Antibody substitutions against a DUF721 domain-containing protein

The starting design is an antibody Fv whose heavy chain (HC) and light chain (LC) sit against a mostly helical surface of a DUF721 domain-containing protein. Every structure and binding outcome here comes from computation, not experiment.

Target: MLSGFKSIKEVFENEPKLRGIRSVVKESLAVYDFFIIFPEFKKAVIPQKVEKKRLFLKIENPVWRNELKFKETEIVKKINSHFKTEIIKWIKFIS

Starting design: VH: EVQLLESGGGLVQPGGSLRLSCAASGFTFDDLYMNWVRQAPGKGLEWVSSIITKSGITYYADSLKGRFTISRDNSKNTLYLQMNSLRAEDTAVYYCARDLYGALDIWGQGTLVTVSS VL: QSVLTQPPSASGTPGQRVTISCTGTSSDIGVVNLISWYQQLPGTAPKLLIYGNILRPSGVPNRFSGSKSGTSASLAISGLRSEDFADYYCGTFDPGKMRVVFGGGTRLEIK

Here is the predicted structure of the unmutated complex.
């Protein structure tokens, strides 16, 4: 346990001063933890941002981009399960 | 108490190699980012490399041009930096740091690497 | 490429308030989401002062505060003390390159 640092999960749940920051922190978590959740995507996918619960994924290879579009629901569920809350609803696949 | 302790620094000639170690105590390498950050004498902080401890995925500053390799041994709670083809501009204090969502919350004391003829 | 710009120096007298700025200058990304601030006392390793733009770790006095507006962030130090003489760095995570970026640092002198 960090005596001088609260976990990001504790920040989300317990600090009243952080209401506006909570939204910004949630968006960052999906991008920051993306390769912790999906190590298999390291060479194919670049997470960009989350905006209004939409995660933007840059995928230059069109075969990968098309294949992952069919897995959108699975990807969203795995992300939200990792955080134990709904932080995204959709994915925007861009090139 | 959470601590990071670097070792392996020293004097080396240009073109030489060194391997730095960073021993962690008070926490385990579960599934997080660990970082190397360096600071040349009288200069600012420069990020060098990161690794995701569970998957082993690595990231490097562009300036290194493939000369450095970050790794870890999760069973020993130890982070490593293999530095090859060393140059004078690599002279710096090298810190390891724990990363929690982009914040480097725990730093080691640093180990000095001097690259000189 | 993300670049964080800080003034190279700042100064104040004991008891005063000083601010140190951190501005993103990258065309791809600026100082966008989570800014951290680090204090480095002479001859020591950096220490985390502020994370998540405004949060203080346990043990950091509340006279240190962070703020963020757009692509710019600030560290404010009120009630300056002689022990606040240090270098101060901002840092952020660049999601486009999956890398950590630091500002150039600001040397704070107490007159």
């Amino acid at each position: 346990m960090l005596s001088g640092f609260k976990s990001i999960k504790e920040v989300f749940e317990n600090e009243p001063k952080l209401r506006g920051i909570r939204s910004v922190v949630k968006e960052s978590l999906a991008v920051y933890d993306f390769f912790i959740i999906f190590p298999e995507f390291k060479k194919a996918v670049i997470p960009q941002k989350v905006e209004k619960k939409r995660l933007f994924l840059k995928i230059e290879n069109p075969v990968w981009r098309n294949e992952l579009k069919f897995k959108e629901t699975e990807i969203v569920k795995k992300i939200n399960s990792h955080f134990k809350t709904e932080i995204i609803k959709w994915i925007k696949f861009i090139s | 108490e959470v601590q990071l302790l670097e070792s392996g620094g020293g004097l080396v000639q240009p073109g030489g190699s060194l391997r730095l170690s960073c021993a962690a105590s008070g926490f385990t390498f579960d599934d997080l980012y660990m970082n190397w950050v360096r600071q040349a004498p009288g200069k600012g902080l420069e990020w060098v490399s990161s690794i995701i401890t569970k998957s082993g995925i690595t990231y490097y500053a562009d300036s290194l041009k493939g000369r450095f390799t970050i790794s870890r041994d999760n069973s020993k709670n130890t982070l490593y930096l293999q530095m090859n083809s060393l140059r004078a501009e690599d002279t710096a204090v090298y810190y390891c740091a724990r990363d929690l969502y982009g914040a480097l919350d725990i730093w080691g004391q640093g180990t000095l690497v001097t690259v000189s003829s | 490429q993300s670049v964080l710009t800080q003034p190279p120096s700042a100064s104040g007298t004991p008891g005063q308030r000083v601010t140190i700025s951190c501005t993103g200058t990258s065309s791809d990304i600026g100082v966008v989401n989570l800014i951290s601030w680090y204090q480095q006392l002479p001859g020591t390793a950096p220490k985390l002062l502020i994370y998540g733009n405004i949060l203080r770790p346990s043990g950091v006095p509340n006279r240190f505060s962070g703020s963020k507006s757009g692509t710019s962030a600030s560290l404010a130090i009120s009630g300056l003390r002689s022990e606040d003489f240090a270098d101060y760095y901002c840092g952020t995570f660049d999601p486009g390159k999956m890398r950590v970026v630091f500002g150039g640092g600001t040397r704070l002198e107490i007159k």

Numbering is sequential along each chain, and residues without HC or LC belong to the target. HC D31, HC Y33 and HC I52 gather around I36, while HC Y101 lies against L29 and Y32 and hydrogen-bonds to D33. LC I54 and LC L55 together cover V11, L18 and I21, and LC F93 meets Y32. Each mutant is built from and compared with the reference, the best design so far.

Problem. HC D31 touches I36, and LC M98 touches F35. After HC D31->N and LC M98->Q, does the antibody bind more or less avidly?

Solution. More avidly, the prediction says, and this mutant becomes the reference. Both amides keep the old partners, although hydrogen bonds to K42 and D33 disappear elsewhere. The contacts do not explain the gain.

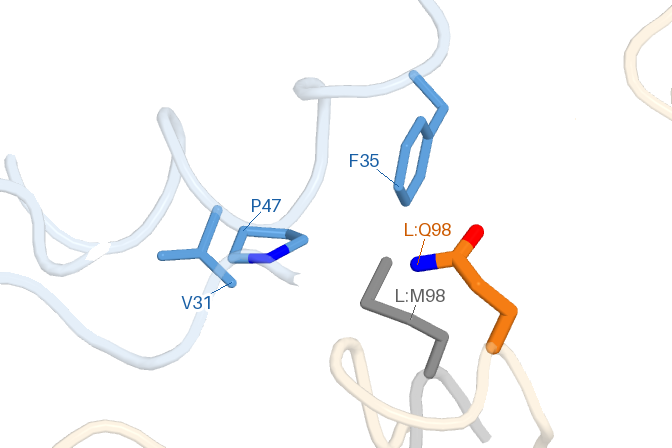
LC M98->Q near V31, F35 and P47, with the old side chain gray, the new one orange and target residues blue. Each close-up shows one of several predicted models, with close polar atoms joined by dashes; the text follows the consensus of the predictions, so the two can differ.

Problem. HC Y101 now contacts F5, I8, L29 and D33, and HC G102 grazes Y32. Good or bad for binding: HC Y101->R with HC G102->A?

Solution. Neither, as modelled, so the reference stays. Arginine loses F5 but forms a salt bridge with D33, and alanine rests on Y32. Gains and losses may cancel.

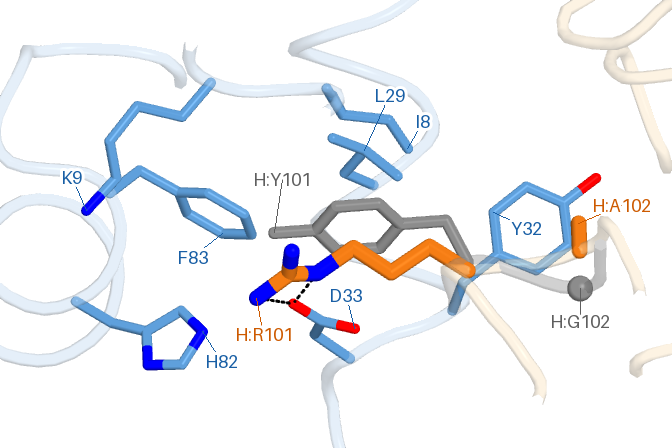
HC Y101->R and HC G102->A near I8, L29, Y32 and D33.

Problem. HC S55 touches P39, HC Y101 touches F5, I8, L29 and D33, and LC L55 covers V11, F12 and L18. Is a mutant with HC S55->M, HC Y101->F and LC L55->F worse at binding than the reference?

Solution. Yes, it is predicted to be worse and is dropped. The pose shifts. Methionine keeps P39, HC F101 loses F5, and LC F55 trades V11 and F12 for V25. Thinner coverage of the target's N-terminal hydrophobic residues may be responsible.

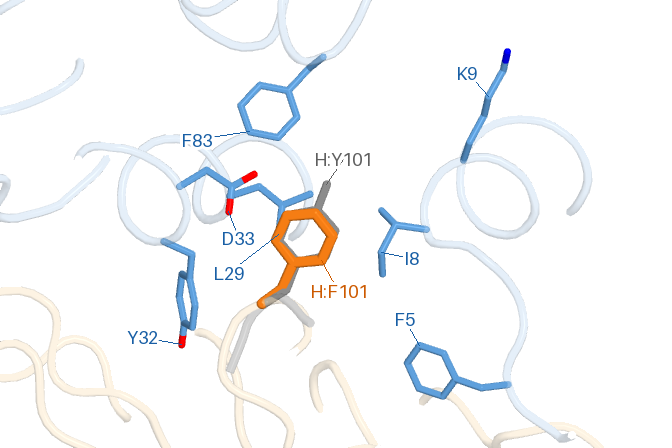
HC Y101->F near F5, I8, L29 and D33.

Problem. HC D99 has no lasting target contact, HC G102 grazes Y32, and LC V32 touches K49. How would you describe the impact of HC D99->S, HC G102->A and LC V32->F?

Solution. Positive, by prediction, and all three carry forward. Alanine's methyl group settles on Y32, while the other two find no steady partner. In the shifted pose, HC Y101 leaves D33 and hydrogen-bonds to E13, LC L55 reaches I21, and LC P57 reaches I8. This reseating may explain the gain, but no single substitution can be credited.

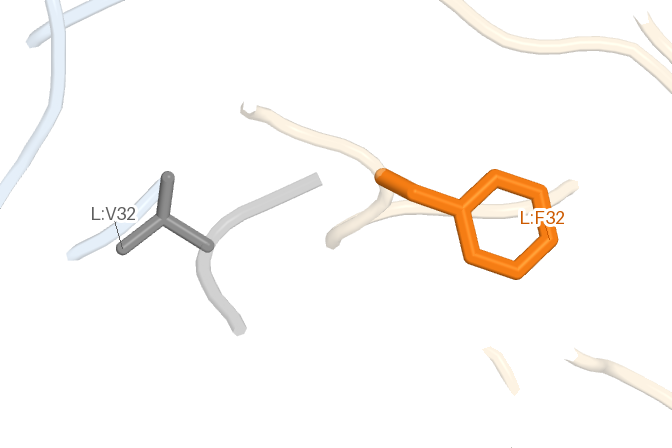
LC V32->F, with the old binder laid onto the new pose and no target residue close enough to draw.

Problem. HC N31 touches I36, HC I52 touches F35 and I36, and LC I54 touches I21. Are HC N31->D, HC I52->R and LC I54->L expected to increase affinity?

Solution. No, a large decrease is expected, and the reference stays. The pose moves. Leucine keeps I21, aspartate loses I36, and arginine gives up F35 while forming a salt bridge with D33. HC Y101 also loses K9 and L29. A long, charged side chain probably suits the hydrophobic F35 and I36 patch poorly.

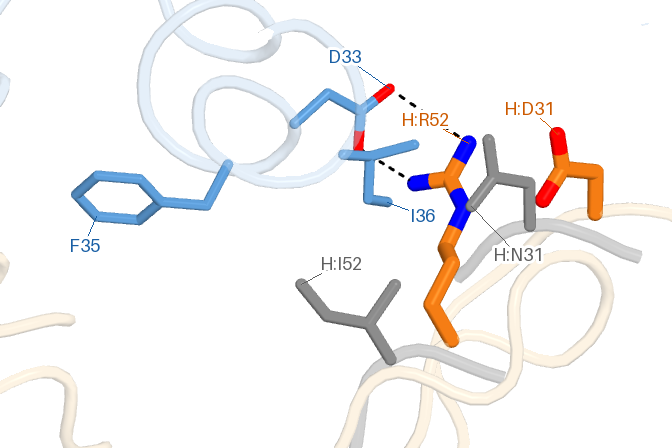
HC I52->R and HC N31->D near D33, F35 and I36.

Problem. LC V31 brushes K49, and LC D94 has no stable target contact. Would LC V31->R with LC D94->E tighten or loosen the grip?

Solution. Tighten it, as computed, making this the reference. Glutamate still has no target partner, and arginine sits near the like-charged K49, normally an unfavorable arrangement. These contacts leave the improvement unexplained.

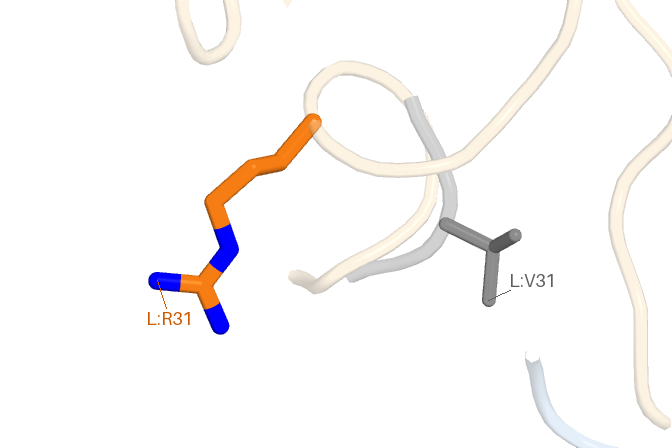
LC V31->R, with the old binder overlaid on the new pose and no target residue in drawing range.

Problem. HC A102 and LC F93 both rest on Y32, and LC S58 touches F5. After HC A102->Y, LC S58->N and LC F93->W, is binding more or less avid?

Solution. Far less avid in the prediction, so none is kept. Tyrosine adds S28 and L29, hydrogen-bonding to the S28 backbone, asparagine adds K6, and tryptophan adds V31. However, HC S99 loses Y32 and LC L55 loses I21. Two enlarged side chains may crowd Y32.

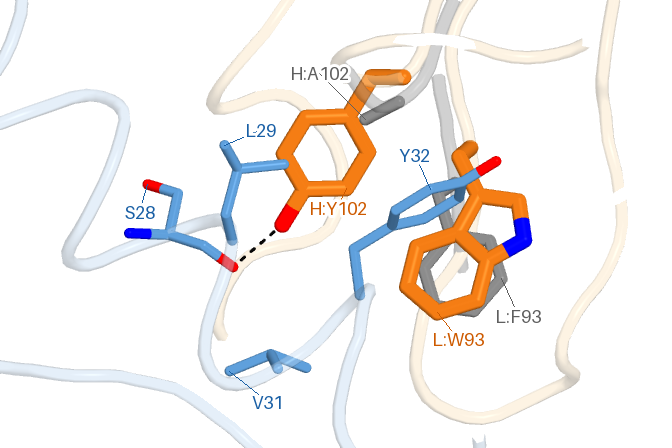
HC A102->Y and LC F93->W near S28, L29, V31 and Y32.

Problem. HC Y101 contacts I8, K9, F12 and L29 and hydrogen-bonds to E13, while LC I54 touches I21. Good or bad for binding: HC Y101->F with LC I54->Y?

Solution. Bad, as modelled, and the reference holds. In a shifted pose, phenylalanine touches only V11 and L29, and the new tyrosine merely skims I21, R22 and V25. Losing the hydroxyl that bonds to E13 plausibly contributes, though the two substitutions cannot be separated.

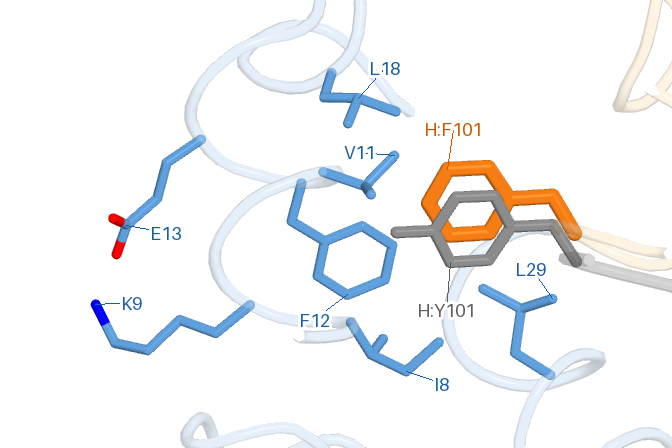
HC Y101->F near I8, V11, F12, E13 and L29.

Problem. HC N31 touches I36 and hydrogen-bonds to its backbone, LC D28 grazes K49, and LC Q98 touches F35. Is a mutant with HC N31->V, LC D28->E and LC Q98->R worse at binding?

Solution. Yes, it is predicted to be far worse and is discarded. The pose shifts, valine touches I36 without the hydrogen bond, and glutamate has no steady contact. Arginine leaves F35 and bonds to the backbone of V31 and Y32. A weaker hold on F35 and I36 is a likely cause.

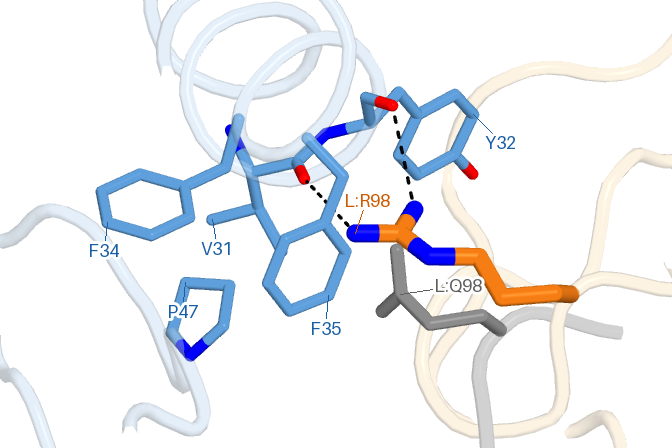
LC Q98->R near V31, Y32 and F35.

Problem. HC Y101 lies among I8, K9, F12 and L29 and bonds to E13. How would you describe the impact of HC Y101->D alone?

Solution. Negative, by prediction, so tyrosine stays. Aspartate keeps I8 and L29 and bonds to the I8 backbone, but loses K9, F12 and E13. As the pose shifts, LC L55 leaves F12 and L18, and LC R31 gains a salt bridge with E51. A short carboxylate apparently cannot replace the ring in this largely hydrophobic site.

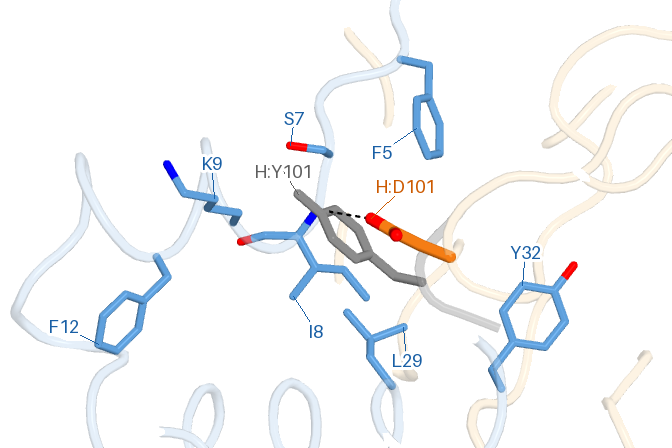
HC Y101->D near I8, K9, F12 and L29.

Problem. HC L100 touches I8, and LC F93 touches Y32. Are HC L100->Y and LC F93->Y expected to increase affinity?

Solution. No, a decrease is expected, and neither is kept. Both tyrosines retain the old partners and HC Y100 adds K9, but LC P57 loses I8. Extra bulk or poorly satisfied hydroxyls could be the cost.

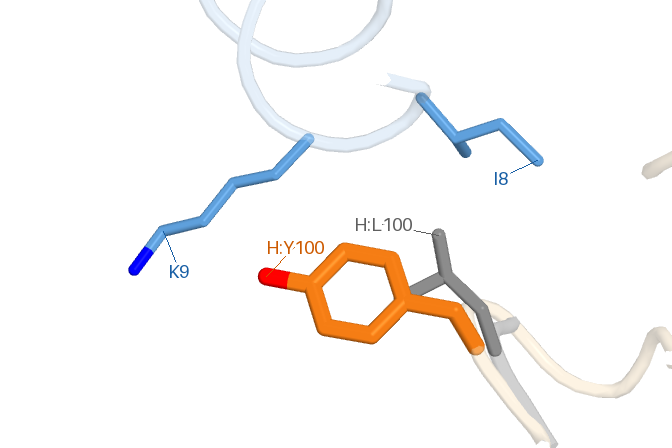
HC L100->Y near I8 and K9.

Problem. HC L100 and LC P57 both lean on I8. Would HC L100->E with LC P57->F tighten or loosen the grip?

Solution. Loosen it, as computed, leaving the reference unchanged. Both keep I8, glutamate hydrogen-bonds to the K9 backbone, and phenylalanine adds F5, while HC S99 loses Y32. Placing a charge against hydrophobic I8 may outweigh the added contacts.

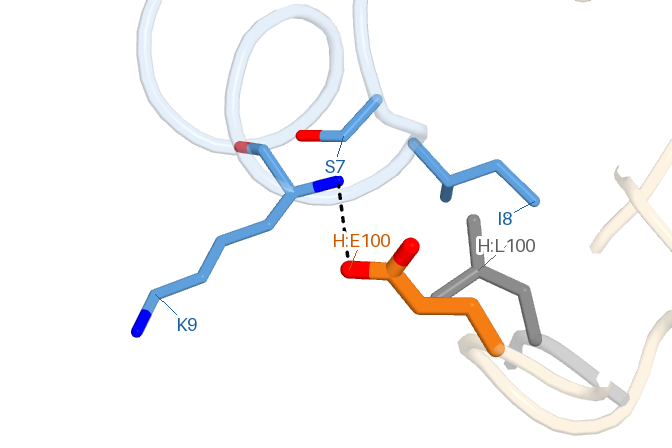
HC L100->E near S7, I8 and K9.

Problem. HC L32 only brushes I36. After HC L32->I, does the antibody bind more or less avidly?

Solution. Apparently neither; predicted binding is about the same, and leucine stays. Isoleucine brushes I36 just as lightly, so the change in branching probably matters little.

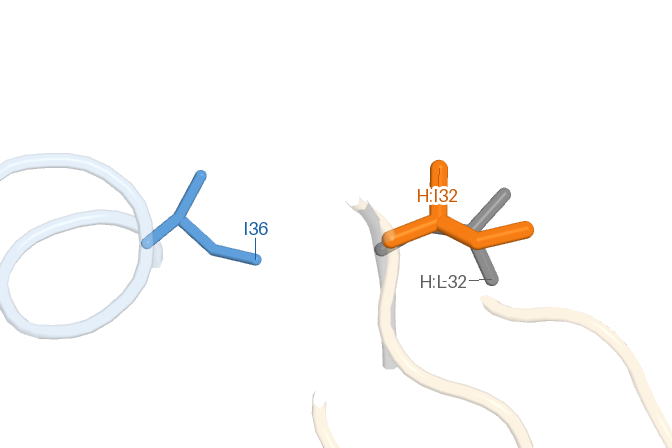
HC L32->I near I36.

Problem. LC I54 rests on I21. Good or bad for binding: LC I54->V?

Solution. Neither, in the prediction, and the reference stands. Valine still reaches I21, suggesting that isoleucine's extra carbon is dispensable.

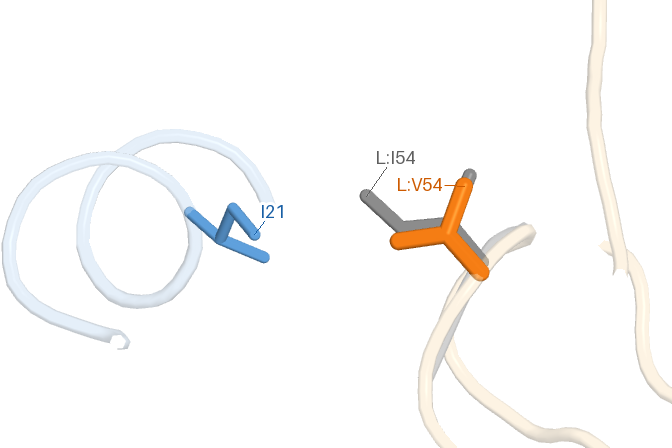
LC I54->V near I21.

Problem. LC D28 makes glancing contact with K49. Is the LC D28->N mutant worse at binding than the reference?

Solution. No, it is predicted to be better and becomes the reference. Asparagine has no steady target contact, but LC R31 now packs against K49, and LC F32 against S28 and V31. Packing of HC S99 on Y32 and LC L34 on V25 is lost. Removing the charge may let this LC loop settle closer to the target.

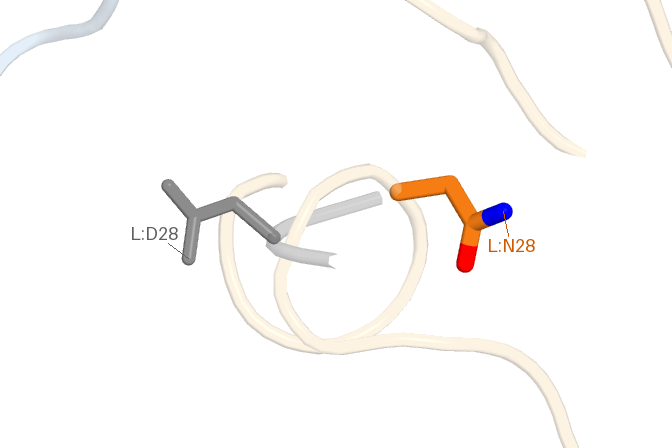
LC D28->N, with the old binder superimposed on the new pose and no target residue near enough to show.

This mutant is the best overall, with predicted binding far better than the start's. It carries HC D31->N, HC D99->S, HC G102->A, LC D28->N, LC V31->R, LC V32->F, LC D94->E and LC M98->Q.

Final design: VH: EVQLLESGGGLVQPGGSLRLSCAASGFTFDNLYMNWVRQAPGKGLEWVSSIITKSGITYYADSLKGRFTISRDNSKNTLYLQMNSLRAEDTAVYYCARSLYAALDIWGQGTLVTVSS VL: QSVLTQPPSASGTPGQRVTISCTGTSSNIGRFNLISWYQQLPGTAPKLLIYGNILRPSGVPNRFSGSKSGTSASLAISGLRSEDFADYYCGTFEPGKQRVVFGGGTRLEIK

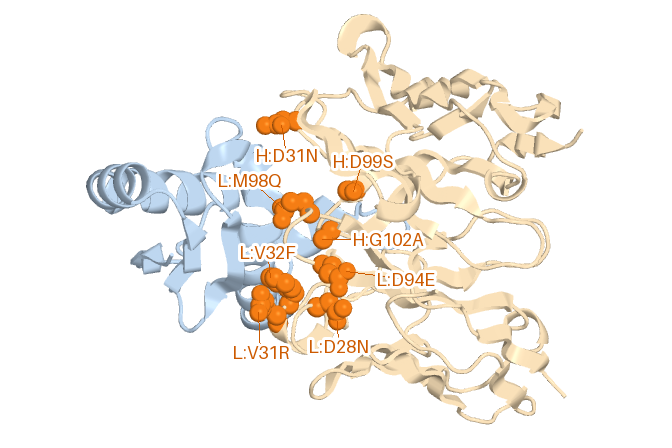
The final complex, with the target pale blue, the binder pale orange and side chains that differ from the start as orange spheres.

The predictions favor hydrophobic coverage of this target's helices, edged with neutral hydrogen-bonding groups. Around I8, F12 and L29, that means leucine at HC 100, proline at LC 57 and tyrosine at HC 101, whose hydroxyl reaches E13, although arginine there is tolerated in one combination. L18 and I21 suit aliphatic residues: leucine at LC 55 and isoleucine or valine at LC 54. Y32 suits a small alanine at HC 102 alongside phenylalanine at LC 93. Around F35 and I36, the favored set is isoleucine at HC 52 with amides at HC 31 and LC 98 that bond to the target backbone. At the edge, neutral asparagine is preferred at LC 28.

The predictions disfavor aspartate at HC 101. Less certainly, since these substitutions come in groups, they disfavor phenylalanine there, charge at HC 52 or HC 100, and larger rings around Y32, even when these bring new contacts.